# Side-chain swaps in a minibinder against Bifidobacterium DNA polymerase III

The starting design was a 65-residue minibinder, modelled with its first and third helices against DNA polymerase III from Bifidobacterium.

Target sequence, possibly a single domain: MDDTLLLWVDVETTGLDPSHGAILEIGMRWTDTRLDRLDGGFSTPVAYAGPVDGFIERMHGPNGLLAACARPGAPTSDEAARLARAYVASRLSDGVRVLAAGASVRFDRDWLDTRMPGVLSGVHHRSLDVSALDEVARMWAPLTWAARPERTTDHRVDSRLDDELRLAAYYRDAFRGGVAYVG

Starting binder sequence: VTSLPDHFDPKAAANAVRSIDDPDALERMLAQFDPDDLDGGARGLYDFIKRQLPELRARQRRARR

Here is the predicted structure of the unmutated complex.
Amino acid sequence: MDDTLLLWVDVETTGLDPSHGAILEIGMRWTDTRLDRLDGGFSTPVAYAGPVDGFIERMHGPNGLLAACARPGAPTSDEAARLARAYVASRLSDGVRVLAAGASVRFDRDWLDTRMPGVLSGVHHRSLDVSALDEVARMWAPLTWAARPERTTDHRVDSRLDDELRLAAYYRDAFRGGVAYVG
Amino acid sequence: VTSLPDHFDPKAAANAVRSIDDPDALERMLAQFDPDDLDGGARGLYDFIKRQLPELRARQRRARR
């Protein structure tokens, strides 16, 4: 029998194309399938000294991330990748299936695989994407969708991970309340 | 389009653009921008979309042979 764990992931980035930019912040949280957190999680800004264009300023000037990336002692991309890998590896083991989880999580996987290769090694190829739950609810249960929790808009990993877990828990509870079980 | 909406979701946008296989659909998307009147945020999205187009056109040409 396989156990399943969820690795919740968010990255904040300089742009939309993983081939042409940098990861500015990475956040991760282990949960079980009941969405209970298994530890305190991991998050870090990543040192960035490159150009600050209008897109970066629009997304990451007001939220304080650019300032955090500029502080002395912010880890380099290689250091952040090493720390993220250590966090992921701490719960990889034989017989445990790990799904990456998040909102639009393909984005985060593509950026990590491109810019921090190896960090997600051993994570299952399937993902739990709460944006897919949003789409299903919008189409098939619009009252459930309309009552969903609000999201923050600050584009920081810790806030985004909180939003993702809150949304997942909301839909989990909505699904339990609506189903007559036939065993 | 001259600026990004207040609730712009960069991850959803990136995933949507990369899922498009039809280069004419990308061209129609680009046509919604005024490239001479873009703020920096919208410039970033425009440049991202535009960058996808040459490879998609090349794939389309190869598939017709």
């Amino acid at each position: 029998m396989d156990d399943t764990l969820l690795l919740w992931v968010d990255v904040e980035t300089t742009g939309l194309d993983p081939s042409h930019g940098a990861i500015l912040e990475i956040g991760m949280r282990w949960t079980d399938t009941r969405l209970d957190r298994l530890d305190g999680g991991f998050s870090t800004p990543v040192a960035y000294a490159g150009p600050v264009d209008g897109f970066i300023e629009r997304m990451h000037g007001p939220n304080g991330l650019l300032a955090a990336c500029a502080r002395p002692g912010a880890p380099t991309s290689d250091e952040a990748a090493r720390l993220a890998r250590a966090y992921v590896a701490s719960r990889l083991s034989d017989g445990v299936r790990v799904l990456a989880a998040g909102a639009s999580v393909r984005f985060d996987r593509d950026w990590l695989d491109t810019r921090m290769p190896g960090v997600l090694s051993g994570v299952h190829h399937r993902s739990l994407d709460v944006s897919a739950l949003d789409e299903v609810a919008r189409m098939w249960a619009p009252l459930t969708w309309a009552a969903r929790p609000e999201r923050t808009t600050d584009h920081r990993v810790d806030s985004r991970l909180d939003d993702e877990l809150r949304l997942a828990a909301y839909y989990r509870d909505a699904f339990r309340g609506g189903v007559a079980y036939v065993g | 389009v001259t600026s990004l909406p207040d609730h712009f979701d960069p991850k959803a946008a990136a995933n949507a653009v990369r899922s498009i296989d039809d280069p004419d659909a990308l061209e129609r998307m680009l046509a919604q921008f005024d490239p001479d009147d873009l703020d920096g945020g919208a410039r970033g999205l425009y440049d991202f979309i535009k960058r996808q187009l040459p490879e998609l056109r090349a794939r389309q040409r190869r598939a017709r042979r």

On binder helix 1, Lys11 formed salt bridges with target Asp10 and Asp108, Asn15 hydrogen-bonded to the backbone of target Ser104, and Arg18 paired with target Asp110. On helix 3, Phe48 and Arg51 met the target loop carrying Leu16 and Asp17. All structures and binding effects were computed predictions, and none was measured.

Each mutant was made from the best design up to that point, called the parent. Swaps always refer to binder residues.

## P10F

With P10F applied, binding was predicted to strengthen. In helix 1, Pro10 had rested against target Met59 and His155, whereas phenylalanine reached Leu16, Phe55, Arg58 and Met59. The larger ring probably covered this mostly hydrophobic patch better. Binder Leu4 and Phe8 left target Phe55, while binder Ser19 gained a hydrogen bond to target Arg106. The mutant became the parent.

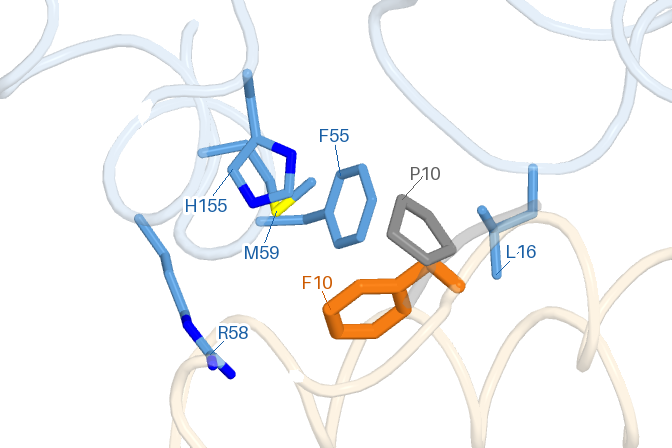
P10F, with the old side chain in gray, the new one in orange, and target Leu16, Phe55, Arg58, Met59 and His155 in blue. Each close-up shows one of several predicted models, with close polar atoms joined by dashes; the description keeps to bonds found in a majority of the models.

## K11M, R18K and R51M

Next to the parent, this mutant was predicted to bind far worse, and it had no reliable pose. Methionine could replace neither the salt bridges from Lys11 to target Asp10 and Asp108 nor that from Arg51 to target Asp17. Lost charge was a plausible cause, although the swaps were not separated here. The parent was kept.

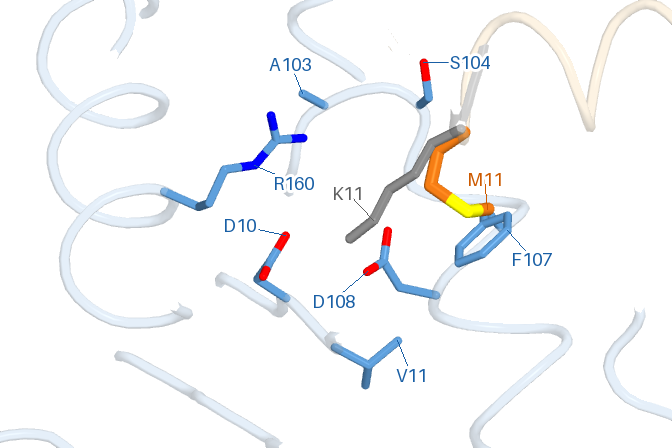
K11M laid onto the parent's pose, with target Asp10, Val11, Phe107 and Asp108.

## F48Y and Q52N

For predicted binding, F48Y with Q52N was highly detrimental. In the parent's helix 3, Phe48 lay against target Leu16 and Asp17, and Gln52 only grazed Asp17. The mutant could not be placed with confidence, leaving no new contacts to interpret, and it was dropped.

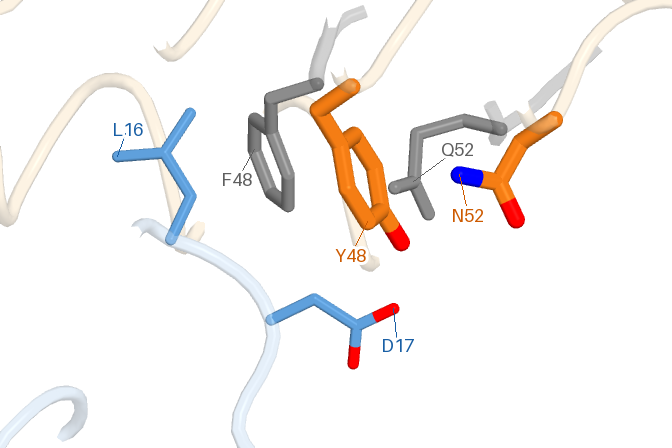
F48Y and Q52N with target Leu16 and Asp17.

## R18Y

Taken alone, R18Y was expected to bind far less tightly than the parent. Arg18 had touched target Pro18 and paired with Asp110, despite the nearby positive charge of target Arg106. Tyrosine merely leaned on Arg106, and binder Ser19 lost its hydrogen bond there. The missing charge pair probably outweighed a new salt bridge between binder Asp6 and target Arg58. The swap was not kept.

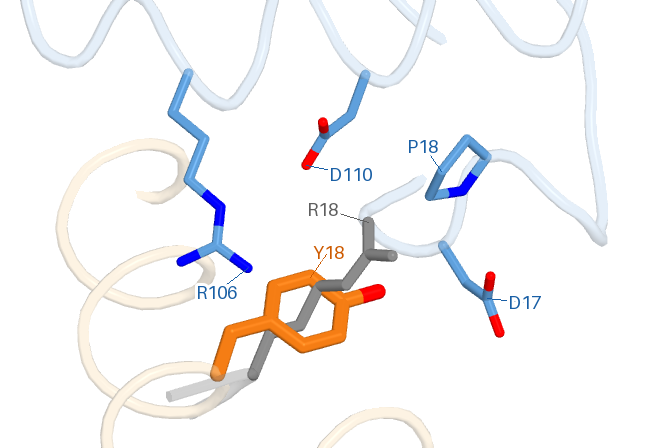
R18Y with target Asp17, Pro18, Arg106 and Asp110.

## D6A and D39K

D6A with D39K was of interest because it severely impaired modelled binding. Both loop aspartates had only brushed target Arg58, with Asp6 also near target Thr153, so contacts did little to explain why no dependable pose remained. Making the binder more positive near an arginine may have been unfavorable. The parent was retained.

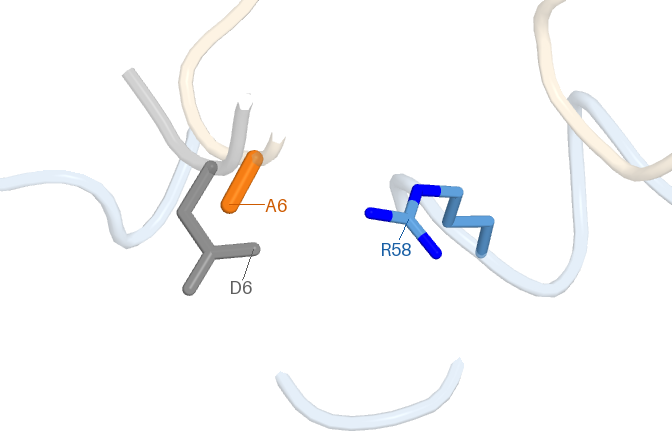
D6A with target Arg58.

## R51V

When R51V was applied, predicted binding weakened sharply and the pose became uncertain. Arg51 had formed a salt bridge with target Asp17 and lain against His20. A short, neutral valine presumably lacked both the reach and the charge for this role, and its branched side chain also suits helices less well. Arg51 stayed.

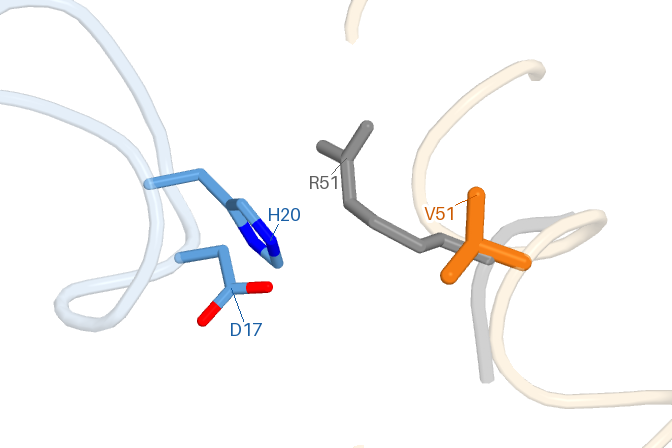
R51V with target Asp17 and His20.

## N15V

Compared with the parent, N15V was computed to bind far worse. Valine still touched target Arg106 and Phe107 but could not make the hydrogen bonds that Asn15 had formed with the backbone of Ser104 and Phe107. Binder Phe10 also left target Met59, and binder Ser19 lost its bond to Arg106. The site appeared to need the amide as well as the packing, and Asn15 was kept.

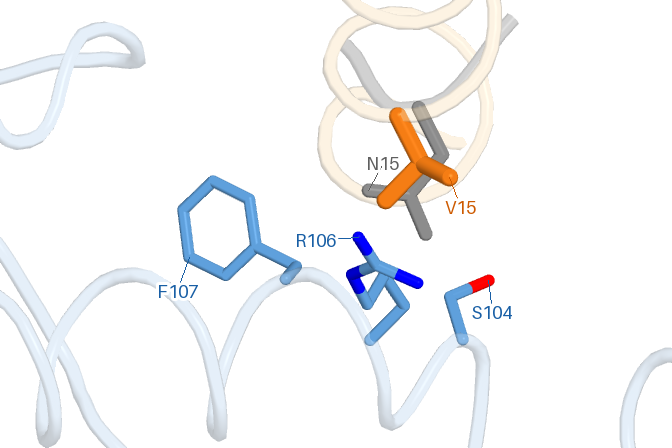
N15V with target Ser104, Arg106 and Phe107.

## R18K

As far as predicted binding went, R18K was about neutral. Lysine preserved the salt bridge to target Asp110, while giving up both the contact with Pro18 and the close approach to positively charged Arg106. Together with R18Y, this suggested that charge mattered more here than the shape of arginine. The parent was unchanged.

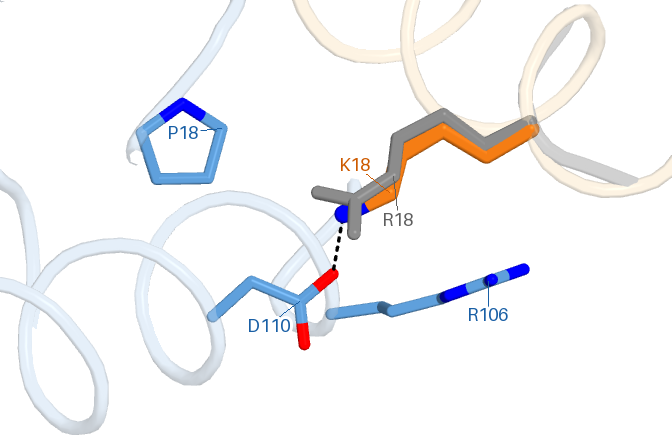
R18K with target Pro18, Arg106 and Asp110.

## L4A and Q52F

Taken together, L4A and Q52F were expected to loosen binding greatly, and they yielded no trustworthy pose. Loop residue Leu4 had made a backbone hydrogen bond with target Arg58, and Gln52 had scarcely reached target Asp17. These contacts did not explain so large a loss. Neither swap was carried forward.

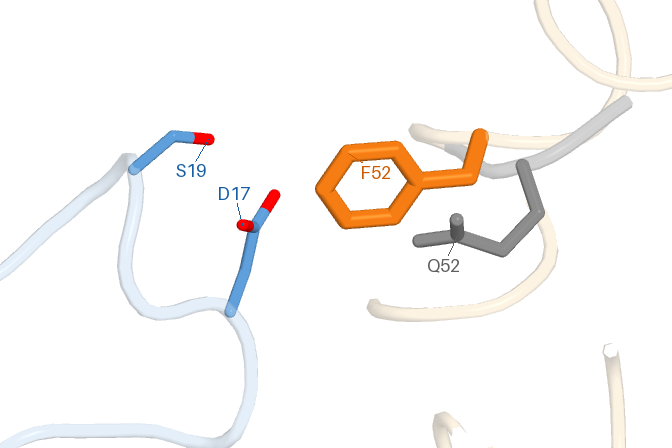
Q52F laid onto the parent's pose, with target Asp17 and Ser19.

## A14N and R51K

A14N with R51K merited a look because it greatly impaired predicted binding, leaving the pose unresolved. Ala14 in helix 1 had fitted against target Leu16 and Phe107, where a larger, polar residue may have been hard to accommodate. Lys51 kept the charge but perhaps not the reach of arginine toward target Asp17. Either swap could have been responsible, and both were dropped.

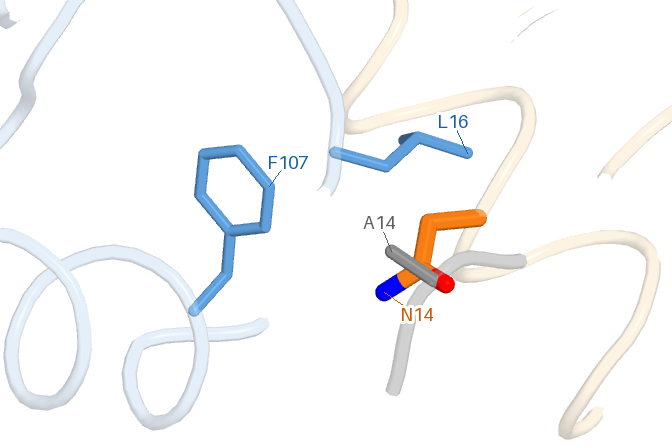
A14N with target Leu16 and Phe107.

## F48Y

When F48Y was applied by itself, modelled binding fell steeply and no reliable pose emerged. Tyrosine added only a hydroxyl to the ring that had rested on target Leu16 and Asp17. That addition was evidently poorly tolerated in this parent even without Q52N, although the contacts did not show why. The parent was kept.

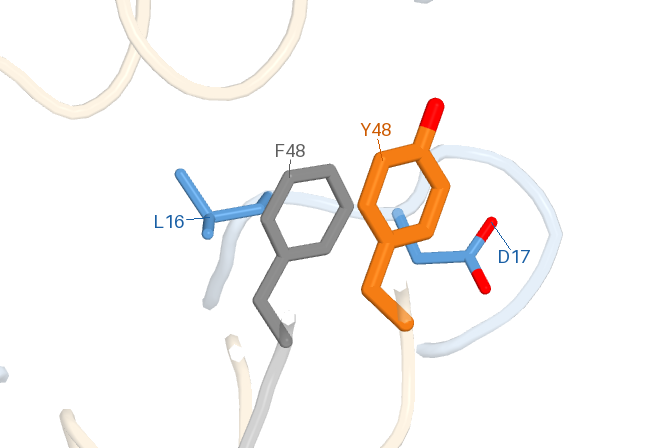
F48Y with target Leu16 and Asp17.

## H7N and G40P

Relative to the parent, this mutant was predicted to bind better. Loop residue 7 exchanged packing against target Thr153 for a backbone hydrogen bond with Arg151, which binder Asp9 now also touched. In helix 3, Gly40 had skimmed target Gly54 and Phe55, whereas proline settled against Gly54 and Arg58. Its ring may have added surface and rigidity, but neither swap could be credited alone. The mutant became the parent.

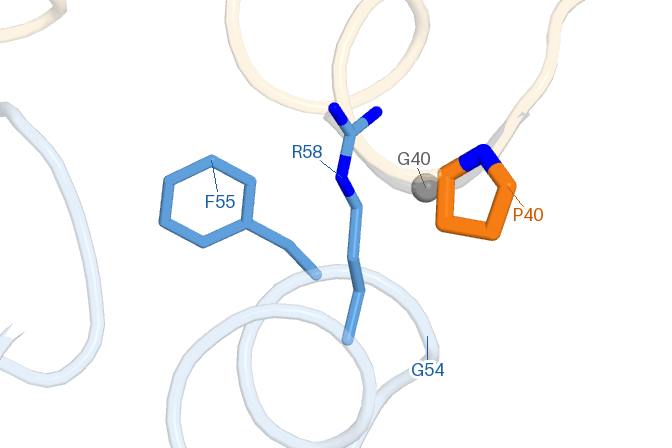
G40P with target Gly54, Phe55 and Arg58.

## F10I, A14R and F48M

In terms of computed binding, these swaps were strongly detrimental, and the binder could not be reliably positioned. Phe10 had covered target Leu16, Phe55 and Met59, Ala14 had touched target Phe107, and Phe48 had met target Leu16 and Asp17. Losing aromatic surface, or forcing a long charged side chain into the space of an alanine, could have disrupted this packing. The mutant was set aside.

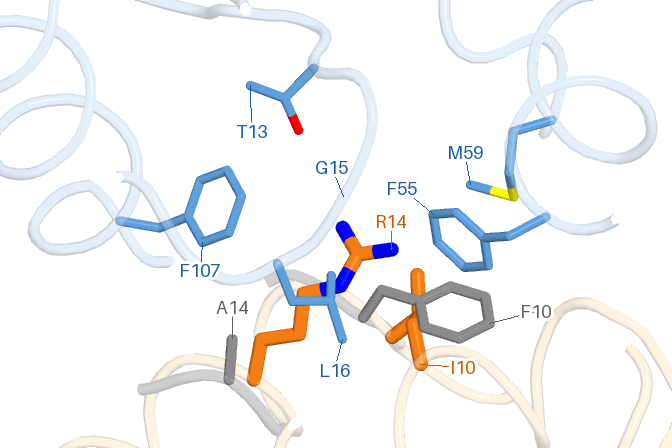
F10I and A14R laid onto the parent's pose, with target Leu16, Phe55, Met59 and Phe107.

## L38S and G41N

As a pair, L38S and G41N were expected to give much weaker binding than the parent. Loop position 38 had no consistent target contact before or after. In helix 3, Asn41 packed against target Phe55 and Arg58, which glycine had hardly reached, while binder Asp9 left target Arg151. These modest changes did not account for the result, and an effect on the binder's own fold remained possible. The parent was retained.

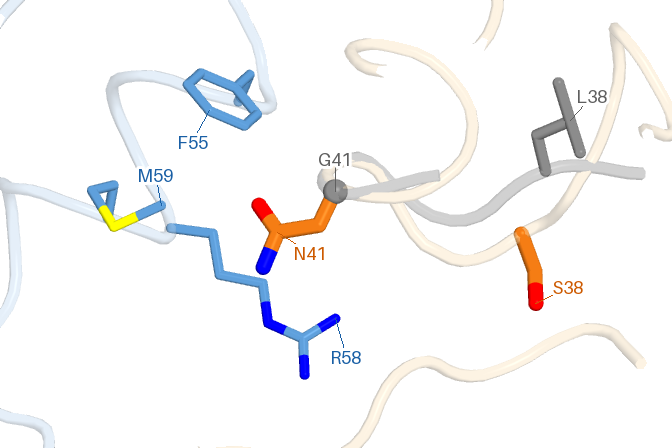
G41N and L38S with target Phe55, Arg58 and Met59.

## N7D, G41N and F48Y

This combination was of interest because it improved predicted binding. Asp7 gave up the bond with target Arg151 and only grazed Thr153, but neighboring binder Asp6 gained a salt bridge with target Arg58 and a backbone hydrogen bond with His155. Asn41 lay against target Arg58, and Tyr48 kept the contacts with target Leu16 and Asp17.

Better anchoring of the loop may have contributed, although no swap was isolated. G41N and F48Y had both appeared in much poorer mutants, which suggested that the surrounding sequence mattered. This mutant became the parent.

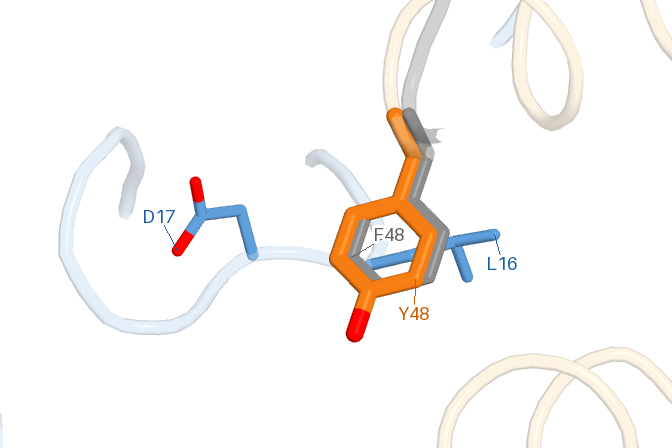
F48Y with target Leu16 and Asp17.

## D6Y, N15D and N41W

When these swaps were applied, binding was predicted to weaken greatly. Tyr6 touched target Thr153 in place of the bonds to Arg58 and His155. Asp15 lost the hydrogen bonds to the target backbone and brought a negative charge near target Asp129. Trp41 spread over target Phe55, Arg58 and Met59 and bonded to the Phe55 backbone, but this apparently did not offset the lost polar contacts. The mutant was dropped.

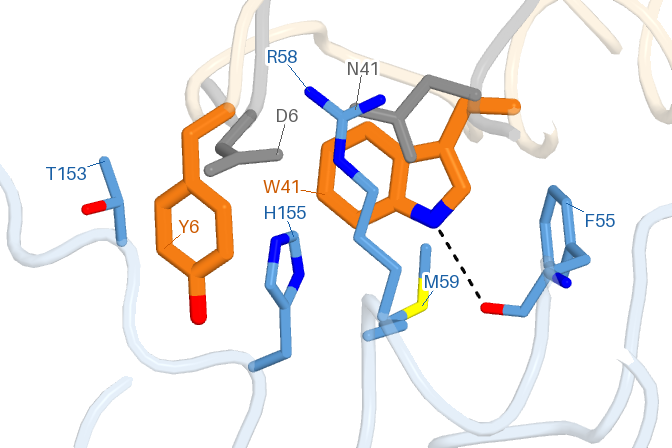
N41W and D6Y with target Phe55, Arg58, Met59, Thr153 and His155.

## D39N, G44F and Y48F

Beside the parent, this mutant was predicted to bind worse. Asn39 lost the salt bridge that Asp39 by then made with target Arg58, and binder Asp6 lost its bonds to Arg58 and His155. In helix 3, Phe44 packed against target Gly15, Leu16 and Phe55, where glycine had made little contact, and Phe48 kept the same partners as tyrosine. Lost charge pairing may have outweighed the added packing. The parent was kept.

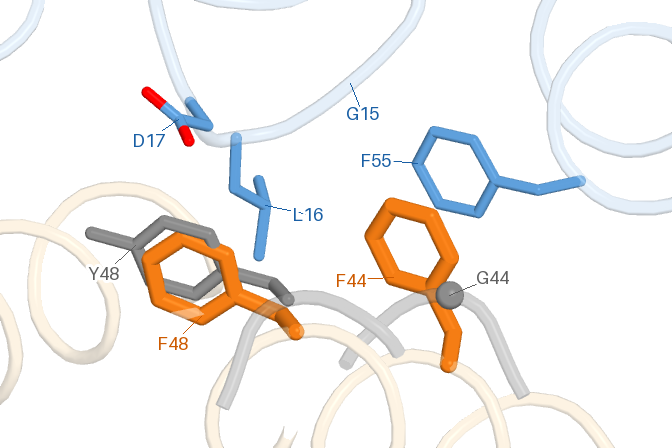
G44F and Y48F with target Gly15, Leu16, Asp17 and Phe55.

## The design carrying H7D, P10F, G40P, G41N and F48Y

The best design overall was the mutant produced by N7D, G41N and F48Y. It had a confidently modelled interface and was predicted to bind far better than the starting design.

Final binder sequence: VTSLPDDFDFKAAANAVRSIDDPDALERMLAQFDPDDLDPNARGLYDYIKRQLPELRARQRRARR

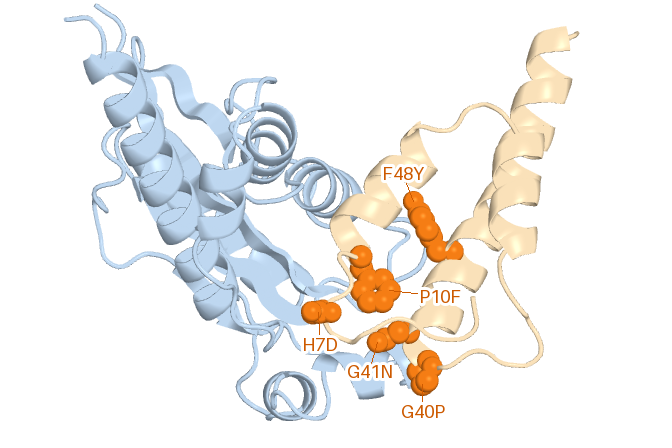
The whole final complex, with the target in pale blue, the binder in pale orange and the side chains that differ from the start as orange spheres.

The predictions favored a first helix combining hydrophobic packing with well-matched polar groups. This meant an aromatic ring at position 10 against target Leu16, Phe55 and Met59, and an asparagine at 15 to bond with the backbone of target Ser104 and Phe107. At 18, either arginine or lysine served target Asp110. Lys11, paired with target Asp10 and Asp108, and the small Ala14 beside target Phe107 also appeared preferred, although both were changed only alongside other swaps.

On helix 3, the predictions favored arginine at 51 opposite target Asp17 and an aromatic residue at 48, with tyrosine tolerated only in the later sequence context. Around target Arg58, the best design placed Asp6 and Asp39 for charge pairing and Pro40 and Asn41 for packing, an arrangement supported only by combined swaps.

The predictions disfavored removing these salt bridges, replacing the amide at 15 or enlarging position 14. Mutants with bulky rings at 41 or 44 gained packing yet fared worse as polar contacts were lost elsewhere, so added hydrophobic surface appeared to be a poor substitute for matched charges and hydrogen bonds.